# Fitting a nanobody to a DUF1488 protein

The surface in question lies on a DUF1488 domain-containing protein from *Chitinolyticbacter meiyuanensis*. It spans helices, strands and loops, and mixes hydrophobic side chains with polar and charged ones. Our binder is a nanobody that begins without a dependable docking position. Every structure and outcome here is a computed prediction, untested by experiment.

Target sequence: MNAPIRFALGCSFDFDRNGVAFYATHNGEEILCLVSEEALQEHFGADGGAQAFIDAFEFHRIEIERVAEKRIRNGDQEPIMLVSRDF

Starting nanobody: QVQLVESGGGLVQAGGSLRLSCAASGYTSSINLIGWFRQAPGKEREGVAAMSWSTGSTLYADSVKGRFTISRDKGKNTVYLQMDSLKPEDTATYYCAAISRSYGLEPTYQWGQGTQVTVSS

The two are predicted to dock like this:
Amino acid sequence: MNAPIRFALGCSFDFDRNGVAFYATHNGEEILCLVSEEALQEHFGADGGAQAFIDAFEFHRIEIERVAEKRIRNGDQEPIMLVSRDF
Amino acid sequence: QVQLVESGGGLVQAGGSLRLSCAASGYTSSINLIGWFRQAPGKEREGVAAMSWSTGSTLYADSVKGRFTISRDKGKNTVYLQMDSLKPEDTATYYCAAISRSYGLEPTYQWGQGTQVTVSS
Repeated sequence: MNAPIRFALGCSFDFDRNGVAFYATHNGEEILCLVSEEALQEHFGADGGAQAFIDAFEFHRIEIERVAEKRIRNGDQEPIMLVSRDF
Repeated sequence: QVQLVESGGGLVQAGGSLRLSCAASGYTSSINLIGWFRQAPGKEREGVAAMSWSTGSTLYADSVKGRFTISRDKGKNTVYLQMDSLKPEDTATYYCAAISRSYGLEPTYQWGQGTQVTVSS
């Protein structure tokens, strides 16, 4: 039985990495995830400033979190960076 | 708090059309996004279409682009989803949802009770 992965509801725009940052918890450890602004534009309809990226993330978060969960279970190294090709 | 009431669901043949309505009331100035999510039996709830409350900018799931259109009456708290070229895979319970963000706090989701859309082949 796999340990549960849970996602915090909060998110923020990370201008150093140019994407929306969000956090998961797995095995009691906090895991940094990020979805790139490019992915948000190309696959999730973001158009405009930083608020549009956050809006697109929040509207599509179930799908984005599902992809992040797969990467976490695969043992990928943090931060979990989601780019266009991951969708 | 925001209250959301959906209407317009029903049974329709594949290739047909339906229009959903969502009337928002209460503290609507707090809304950032409003739109529709859907959930088919045995599947996770997924976003379908949304509109920015302040700007009118729209977001769509890839699976509905070109077939579904979200719109809003100017000055009204009612949002519409026009669903054209419906397919059996569009069958789901459709929920109106509002996403609100208070400064410095996590987002809050408010949900309607849902309206059933069934598309027969």

Residues are numbered sequentially along each chain, without an antibody numbering scheme. Each trial alters the best design so far, the incumbent, and is judged against it.

## p.Leu33Tyr

How does p.Leu33Tyr, in CDR1, affect the bound state? It is predicted to be destabilised. Neither version docks reliably, so contacts cannot tell us why, and the starting design stays.

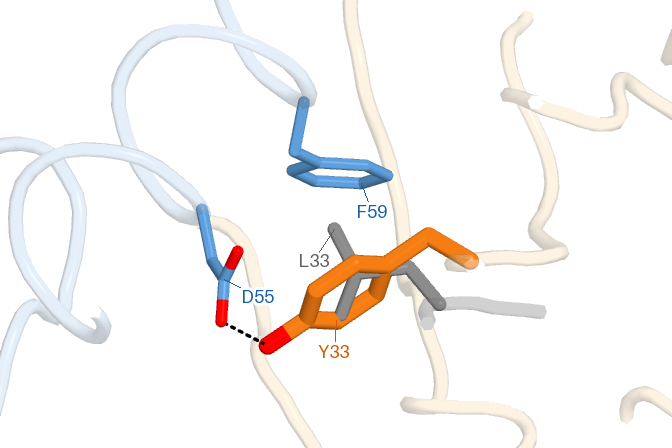
The p.Leu33Tyr site with target Asp55 and Phe59, showing the old side chain in gray, the new in orange and target residues in blue. Each close-up shows one of several predicted models, with close polar atoms joined by dashes; the text goes by what most predictions agree on, which may be fewer bonds.

## p.Leu59Glu

Does p.Leu59Glu, in CDR2, improve affinity? No, predicted affinity drops. A charge replaces a hydrophobic side chain, but with both placements uncertain we have no contact to blame. Leucine stays.

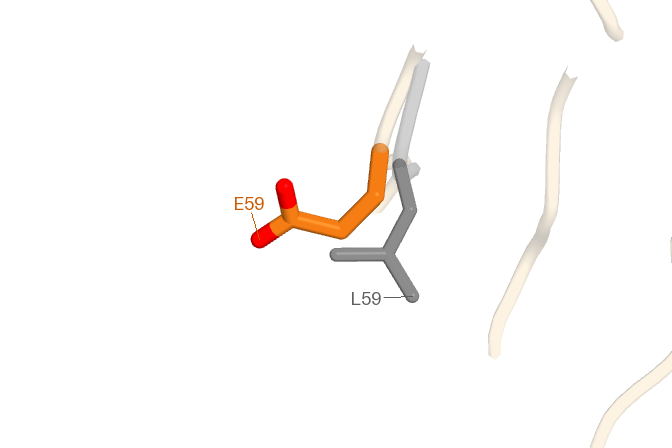
The p.Leu59Glu site, with the old binder overlaid on the new pose and no target residue near enough to draw.

## p.Ala50Phe + p.Arg101Thr

In which direction does p.Ala50Phe + p.Arg101Thr push binding? Downward, in the prediction. CDR2 gains bulk and CDR3 loses a charge, yet the binder still finds no settled position to explain the result. Neither change is kept.

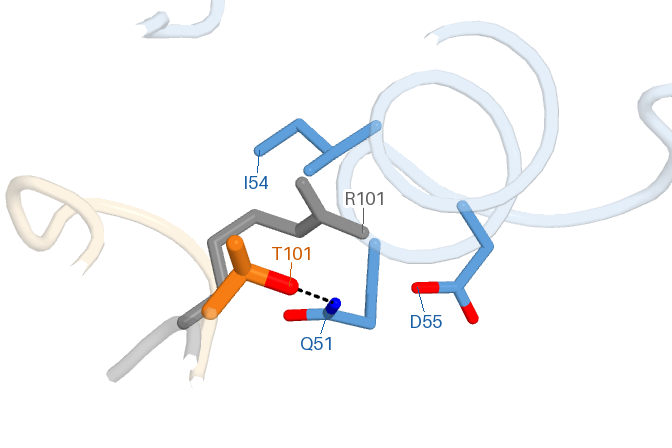
The p.Arg101Thr site with target Gln51, Ile54 and Asp55, the old binder overlaid on the new pose.

## p.Ile99Phe + p.Pro107Thr + p.Tyr109His

What does p.Ile99Phe + p.Pro107Thr + p.Tyr109His do to the bound state? It is predicted to be stabilised, and this becomes the incumbent.

A credible pose now appears, with these CDR3 residues gathered around the target's helical Glu58. Phe99 rests against it, Thr107 and His109 hydrogen-bond to it, and His109 also lies against both it and target Leu9. Glutamate offers a nonpolar stem and a tip that accepts hydrogen bonds, which plausibly suits this combination. We cannot credit any single change.

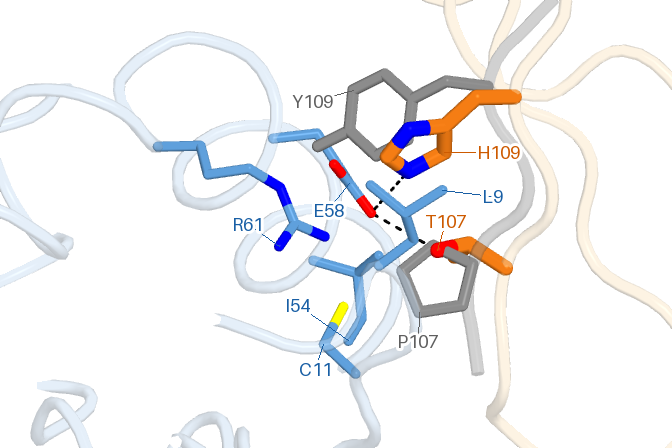
The p.Pro107Thr + p.Tyr109His sites with target Leu9, Cys11, Ile54, Glu58 and Arg61, the old binder overlaid on the new pose.

## p.Phe99Tyr + p.Leu105Ser + p.His109Lys

Could you tell me whether p.Phe99Tyr + p.Leu105Ser + p.His109Lys improves affinity? No, predicted affinity falls sharply, and the incumbent stands.

Binder Phe99 and His109 held target Glu58, while Leu105 grazed target Cys11. With all three replaced, docking becomes uncertain, and the blame cannot be divided.

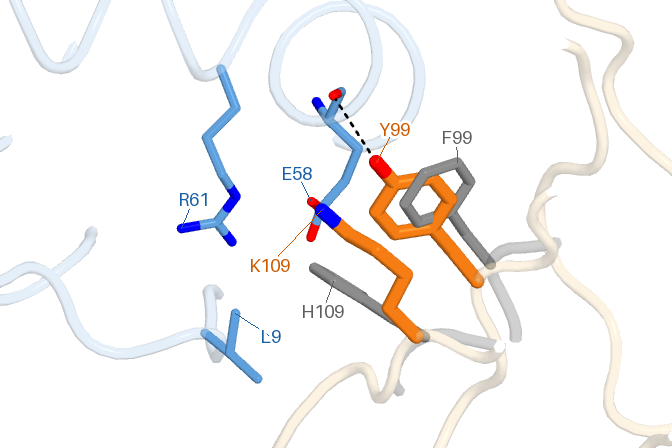
The p.His109Lys + p.Phe99Tyr sites with target Leu9, Glu58 and Arg61.

## p.Ser52Lys

Which way does p.Ser52Lys push binding? Steeply downward, the model predicts, so serine stays.

This CDR2 serine only brushes target Asp55. Lysine could in principle pair with that acid, but the binder loses its defined position. Perhaps the site lacks room for a longer side chain.

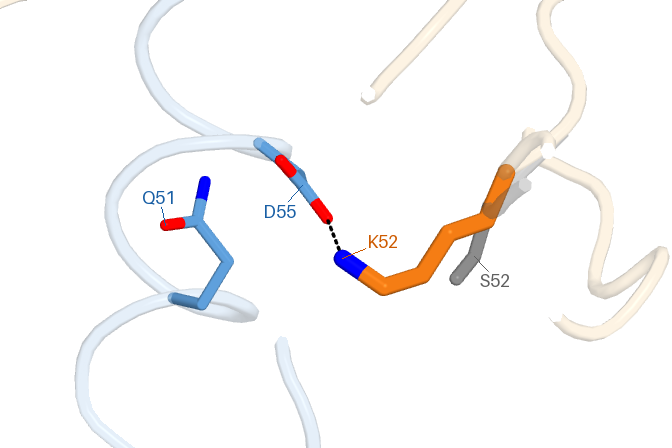
The p.Ser52Lys site with target Gln51 and Asp55.

## p.Leu105Trp

How would you characterise the impact of p.Leu105Trp on the bound state? It is stabilised in the model, and we carry tryptophan forward.

Binder Leu105 scarcely reached target Cys11. Trp105 spreads across the target's Gly10 and Cys11 in a loop and Ser12, Ala21 and Tyr23 in the strands. Its broad, flat ring probably covers surface that leucine left exposed.

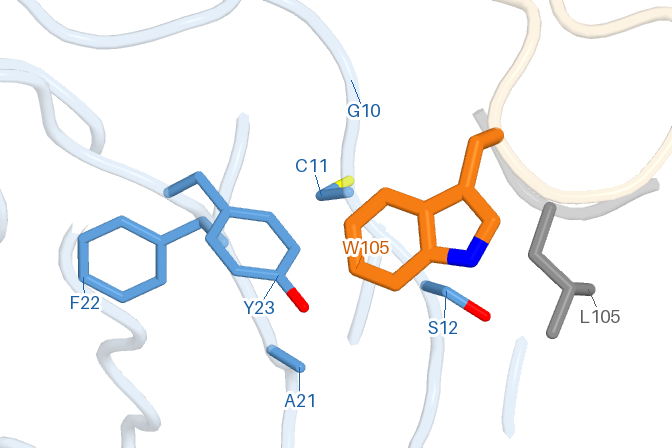
The p.Leu105Trp site with target Gly10, Cys11, Ser12, Ala21, Phe22 and Tyr23, the old binder overlaid on the new pose.

## p.Ile31Asn

Does affinity improve with p.Ile31Asn? No, it is predicted to drop a long way, and isoleucine remains.

This CDR1 residue has no lasting contact with the target, yet with asparagine the pose becomes unreliable. Contacts do not explain this; isoleucine may support the loop's shape.

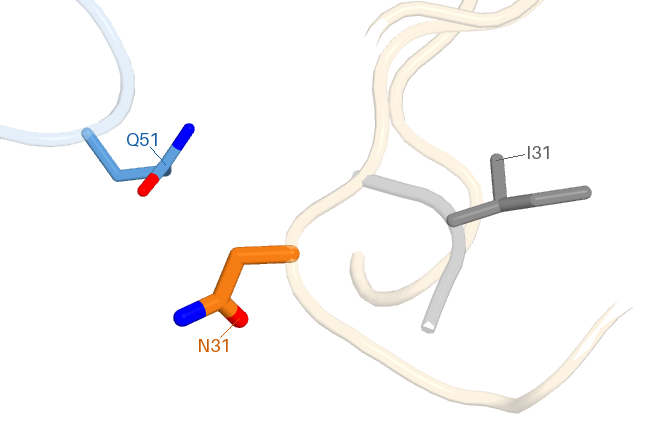
The p.Ile31Asn site with target Gln51, the variant overlaid on the earlier design's pose.

## p.Ser52Asn

In which direction does p.Ser52Asn move binding? Downward, by prediction, so the incumbent holds.

Asparagine turns serine's faint touch on target Asp55 into a hydrogen bond. Binder Thr107 and His109 also gain hydrogen bonds, to target Glu58 and the Leu9 backbone respectively. But binder Trp105 leaves target Cys11, Ala21 and Tyr23 and meets Phe15. The lost packing may outweigh the gains, and, as with lysine, a larger residue here seems to disturb the fit.

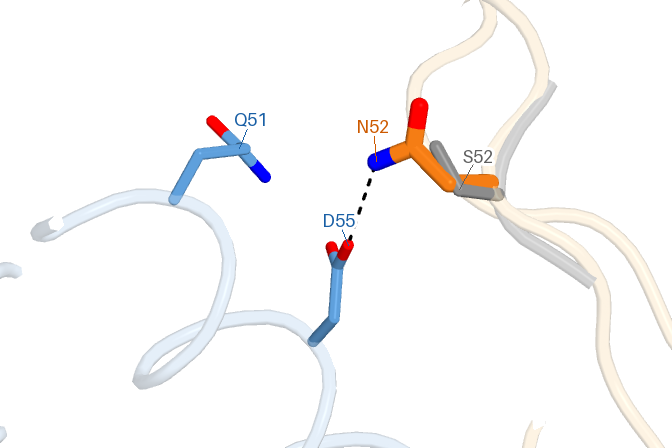
The p.Ser52Asn site with target Gln51 and Asp55.

## p.Ala50Tyr

What happens to the bound state with p.Ala50Tyr? It is predicted to be severely destabilised, and alanine stays.

Binder Ala50 already sits against the target's helical Phe59. With tyrosine, no convincing pose remains, which suggests too little space for a ring.

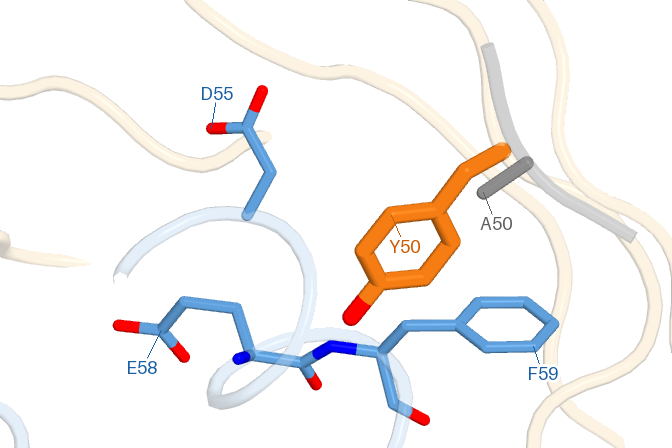
The p.Ala50Tyr site with target Asp55, Glu58 and Phe59.

## p.His109Lys

Can you tell me whether p.His109Lys alone improves affinity? No, computed affinity drops heavily, so we keep histidine.

Binder His109 lies against target Leu9 and hydrogen-bonds to Glu58. Lysine forms a salt bridge with Glu58, and binder Thr107 gains a hydrogen bond to it too. However, lysine gives up the Leu9 contact and brings positive charge near target Arg61. Repulsion and lost packing probably cost more than the bridge returns.

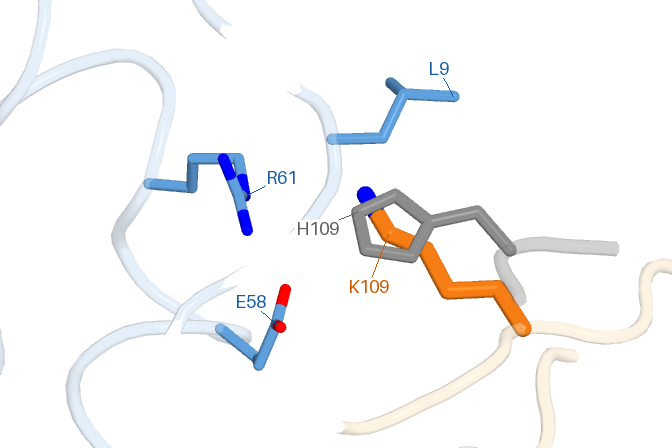
The p.His109Lys site with target Leu9, Glu58 and Arg61.

## p.Ser54Asp + p.Arg101Ser

Which way does p.Ser54Asp + p.Arg101Ser send binding? Upward, in the model, and both changes join the incumbent.

Binder position 54, in CDR2, makes no persistent contact before or after. Arg101 leaned on target Ile54, whereas Ser101 just grazes target Gln51, and binder His109 gains packing against Glu58. A smaller residue may let CDR3 settle, but the pair also makes the binder more negative, and we cannot separate these effects.

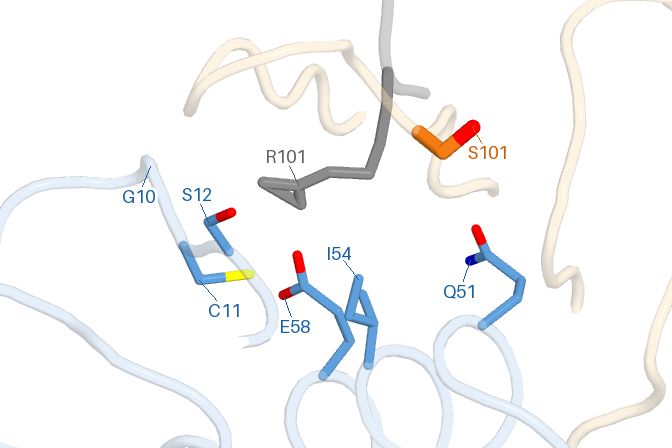
The p.Arg101Ser site with target Gly10, Cys11, Ser12, Gln51, Ile54 and Glu58.

## p.Tyr103Gly

How does the bound state respond to p.Tyr103Gly? It is predicted to be stabilised, giving us a new incumbent.

Binder Tyr103 had no regular partner on the target. Gly103 hydrogen-bonds through its backbone to target Ser12. Nearby, the backbone of binder Ser101 bonds to target Gln51, and Trp105 pairs backbone to backbone with target Cys11. Glycine's flexibility probably lets CDR3 lie closer to the surface.

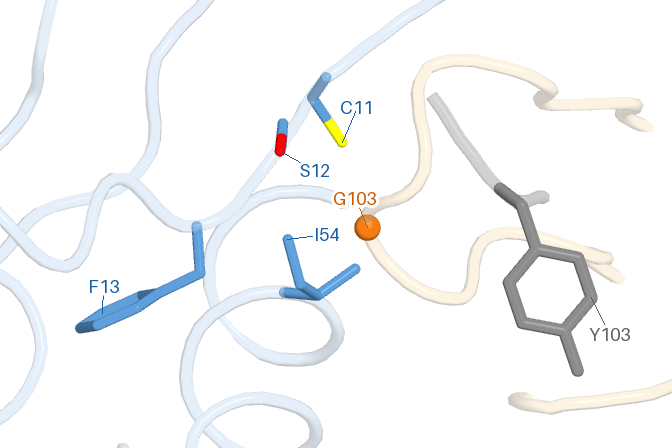
The p.Tyr103Gly site with target Cys11, Ser12, Phe13 and Ile54, the old binder overlaid on the new pose.

## p.Phe99Tyr + p.Ser101Asp + p.Ser102Ala

Does p.Phe99Tyr + p.Ser101Asp + p.Ser102Ala improve affinity? No, predicted affinity plunges, and none is kept.

Binder Phe99 rested on target Glu58, Ser101 hydrogen-bonded to Glu58 and Gln51, and Ser102 skimmed Gln51. The variant no longer docks dependably. Aspartate beside Glu58 could be repelled, though this trial cannot isolate that.

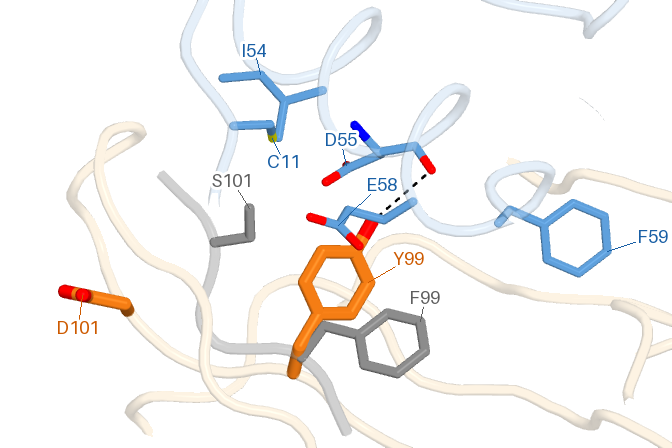
The p.Phe99Tyr + p.Ser101Asp sites with target Cys11, Ile54, Asp55, Glu58 and Phe59.

## p.Leu59Phe

In which direction does p.Leu59Phe push binding? Nowhere much; predicted binding stays about level, and leucine remains.

Binder Leu59 touches target Gly45, Asp55 and Phe59, and phenylalanine trades Gly45 for Ala56. Binder Leu33 gains contact with target Glu58 and Phe59, and Ser52 bonds to Asp55. Meanwhile, binder Glu44 loses packing with target Ile62 and Arg66, as does His109 with Glu58. Gains and losses appear to cancel.

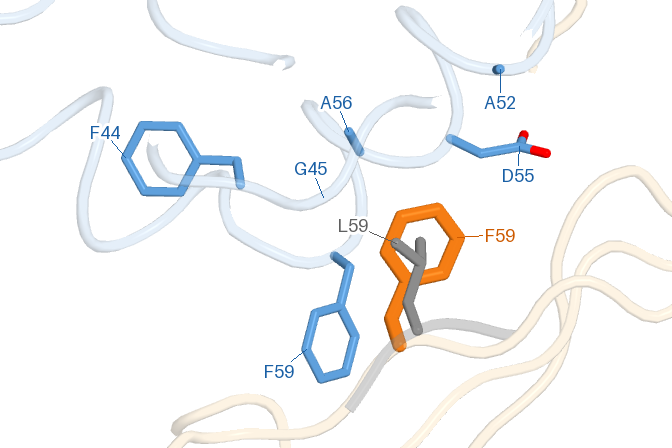
The p.Leu59Phe site with target Phe44, Gly45, Ala52, Asp55, Ala56 and Phe59.

## p.Phe99Leu + p.Ser101Pro

What is the impact of p.Phe99Leu + p.Ser101Pro on the bound state? It is greatly destabilised in the model, so the incumbent stays.

Binder Leu99 still meets target Glu58, but Pro101, lacking both a hydroxyl and a backbone NH, keeps none of serine's contacts. The pose shifts: binder Trp105 reaches Glu58, while Asn32, Phe37 and Glu44 lose target Gln51, Phe59 and Ile62 respectively. Either change could contribute.

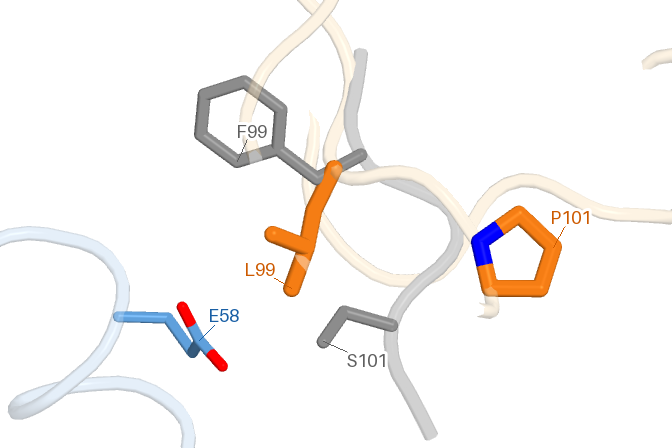
The p.Ser101Pro + p.Phe99Leu sites with target Glu58, the old binder overlaid on the new pose.

## p.Asn32Thr + p.Leu33Ile + p.Ser101Ile

Would p.Asn32Thr + p.Leu33Ile + p.Ser101Ile improve affinity? No, expected affinity falls steeply, and the incumbent holds.

Binder positions 32 and 33 keep their contacts with target Gln51 and Asp55. Ile101 lies against target Gln51 and Ile54 but loses serine's hydrogen bonds. Binder Gly103 loses its bond to Ser12, Leu59 leaves Asp55, and Trp105 trades target Gly10 for Phe15, Ala50 and Gln51. This suggests a displaced CDR3, without proving which change is responsible.

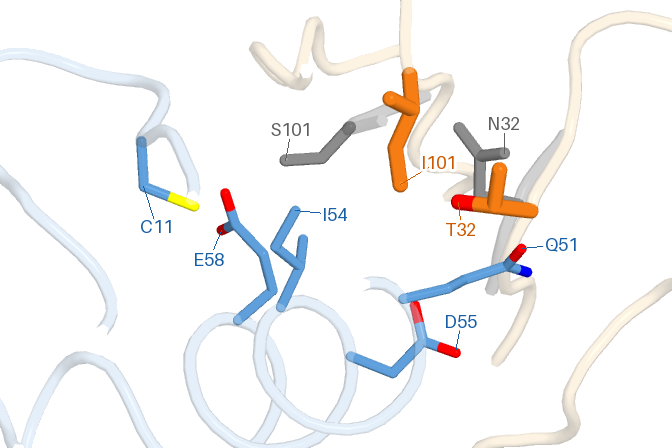
The p.Ser101Ile + p.Asn32Thr sites with target Cys11, Gln51, Ile54, Asp55 and Glu58.

## What this target wants

The best design carries p.Ser54Asp + p.Ile99Phe + p.Arg101Ser + p.Tyr103Gly + p.Leu105Trp + p.Pro107Thr + p.Tyr109His. Its interface is modelled with confidence, and it is predicted to bind far better than the start.

Final nanobody: QVQLVESGGGLVQAGGSLRLSCAASGYTSSINLIGWFRQAPGKEREGVAAMSWDTGSTLYADSVKGRFTISRDKGKNTVYLQMDSLKPEDTATYYCAAFSSSGGWETTHQWGQGTQVTVSS

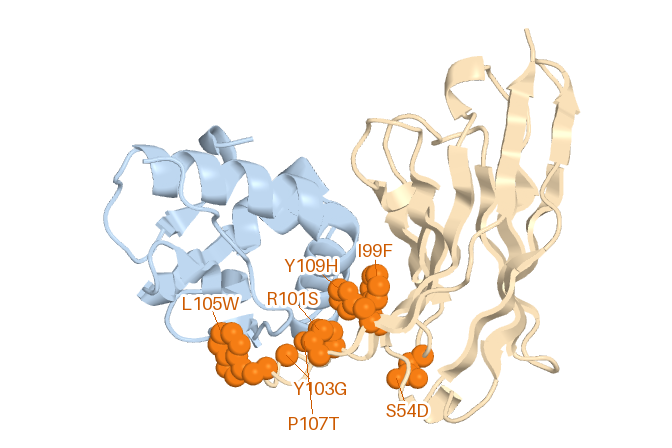
The final complex, with the target pale blue, the binder pale orange and side chains that differ from the start as orange spheres.

The predictions favor a CDR3 that surrounds target Glu58 with an aromatic ring at 99, a small hydrogen-bonding residue at 101 and histidine at 109, with Thr107 and His109 against target Leu9. They also favor glycine at 103 and a broad ring at 105, covering target Gly10 to Ser12 and Ala21 to Tyr23.

Around target Phe59, the modelled interface uses the binder's small Ala50, hydrophobic Leu59 (phenylalanine serves about equally) and framework Phe37. Binder Asn32 and Leu33 meet target Gln51 and Asp55, while framework Glu44, never varied, forms a salt bridge with target Arg66.

The predictions argue against enlarging binder positions 50 or 52, putting lysine at 109 near target Arg61, or replacing Ile31 with asparagine. Combinations that removed Ser101 also fared badly. An added hydrogen bond or salt bridge appears to be a poor bargain here when it costs existing packing.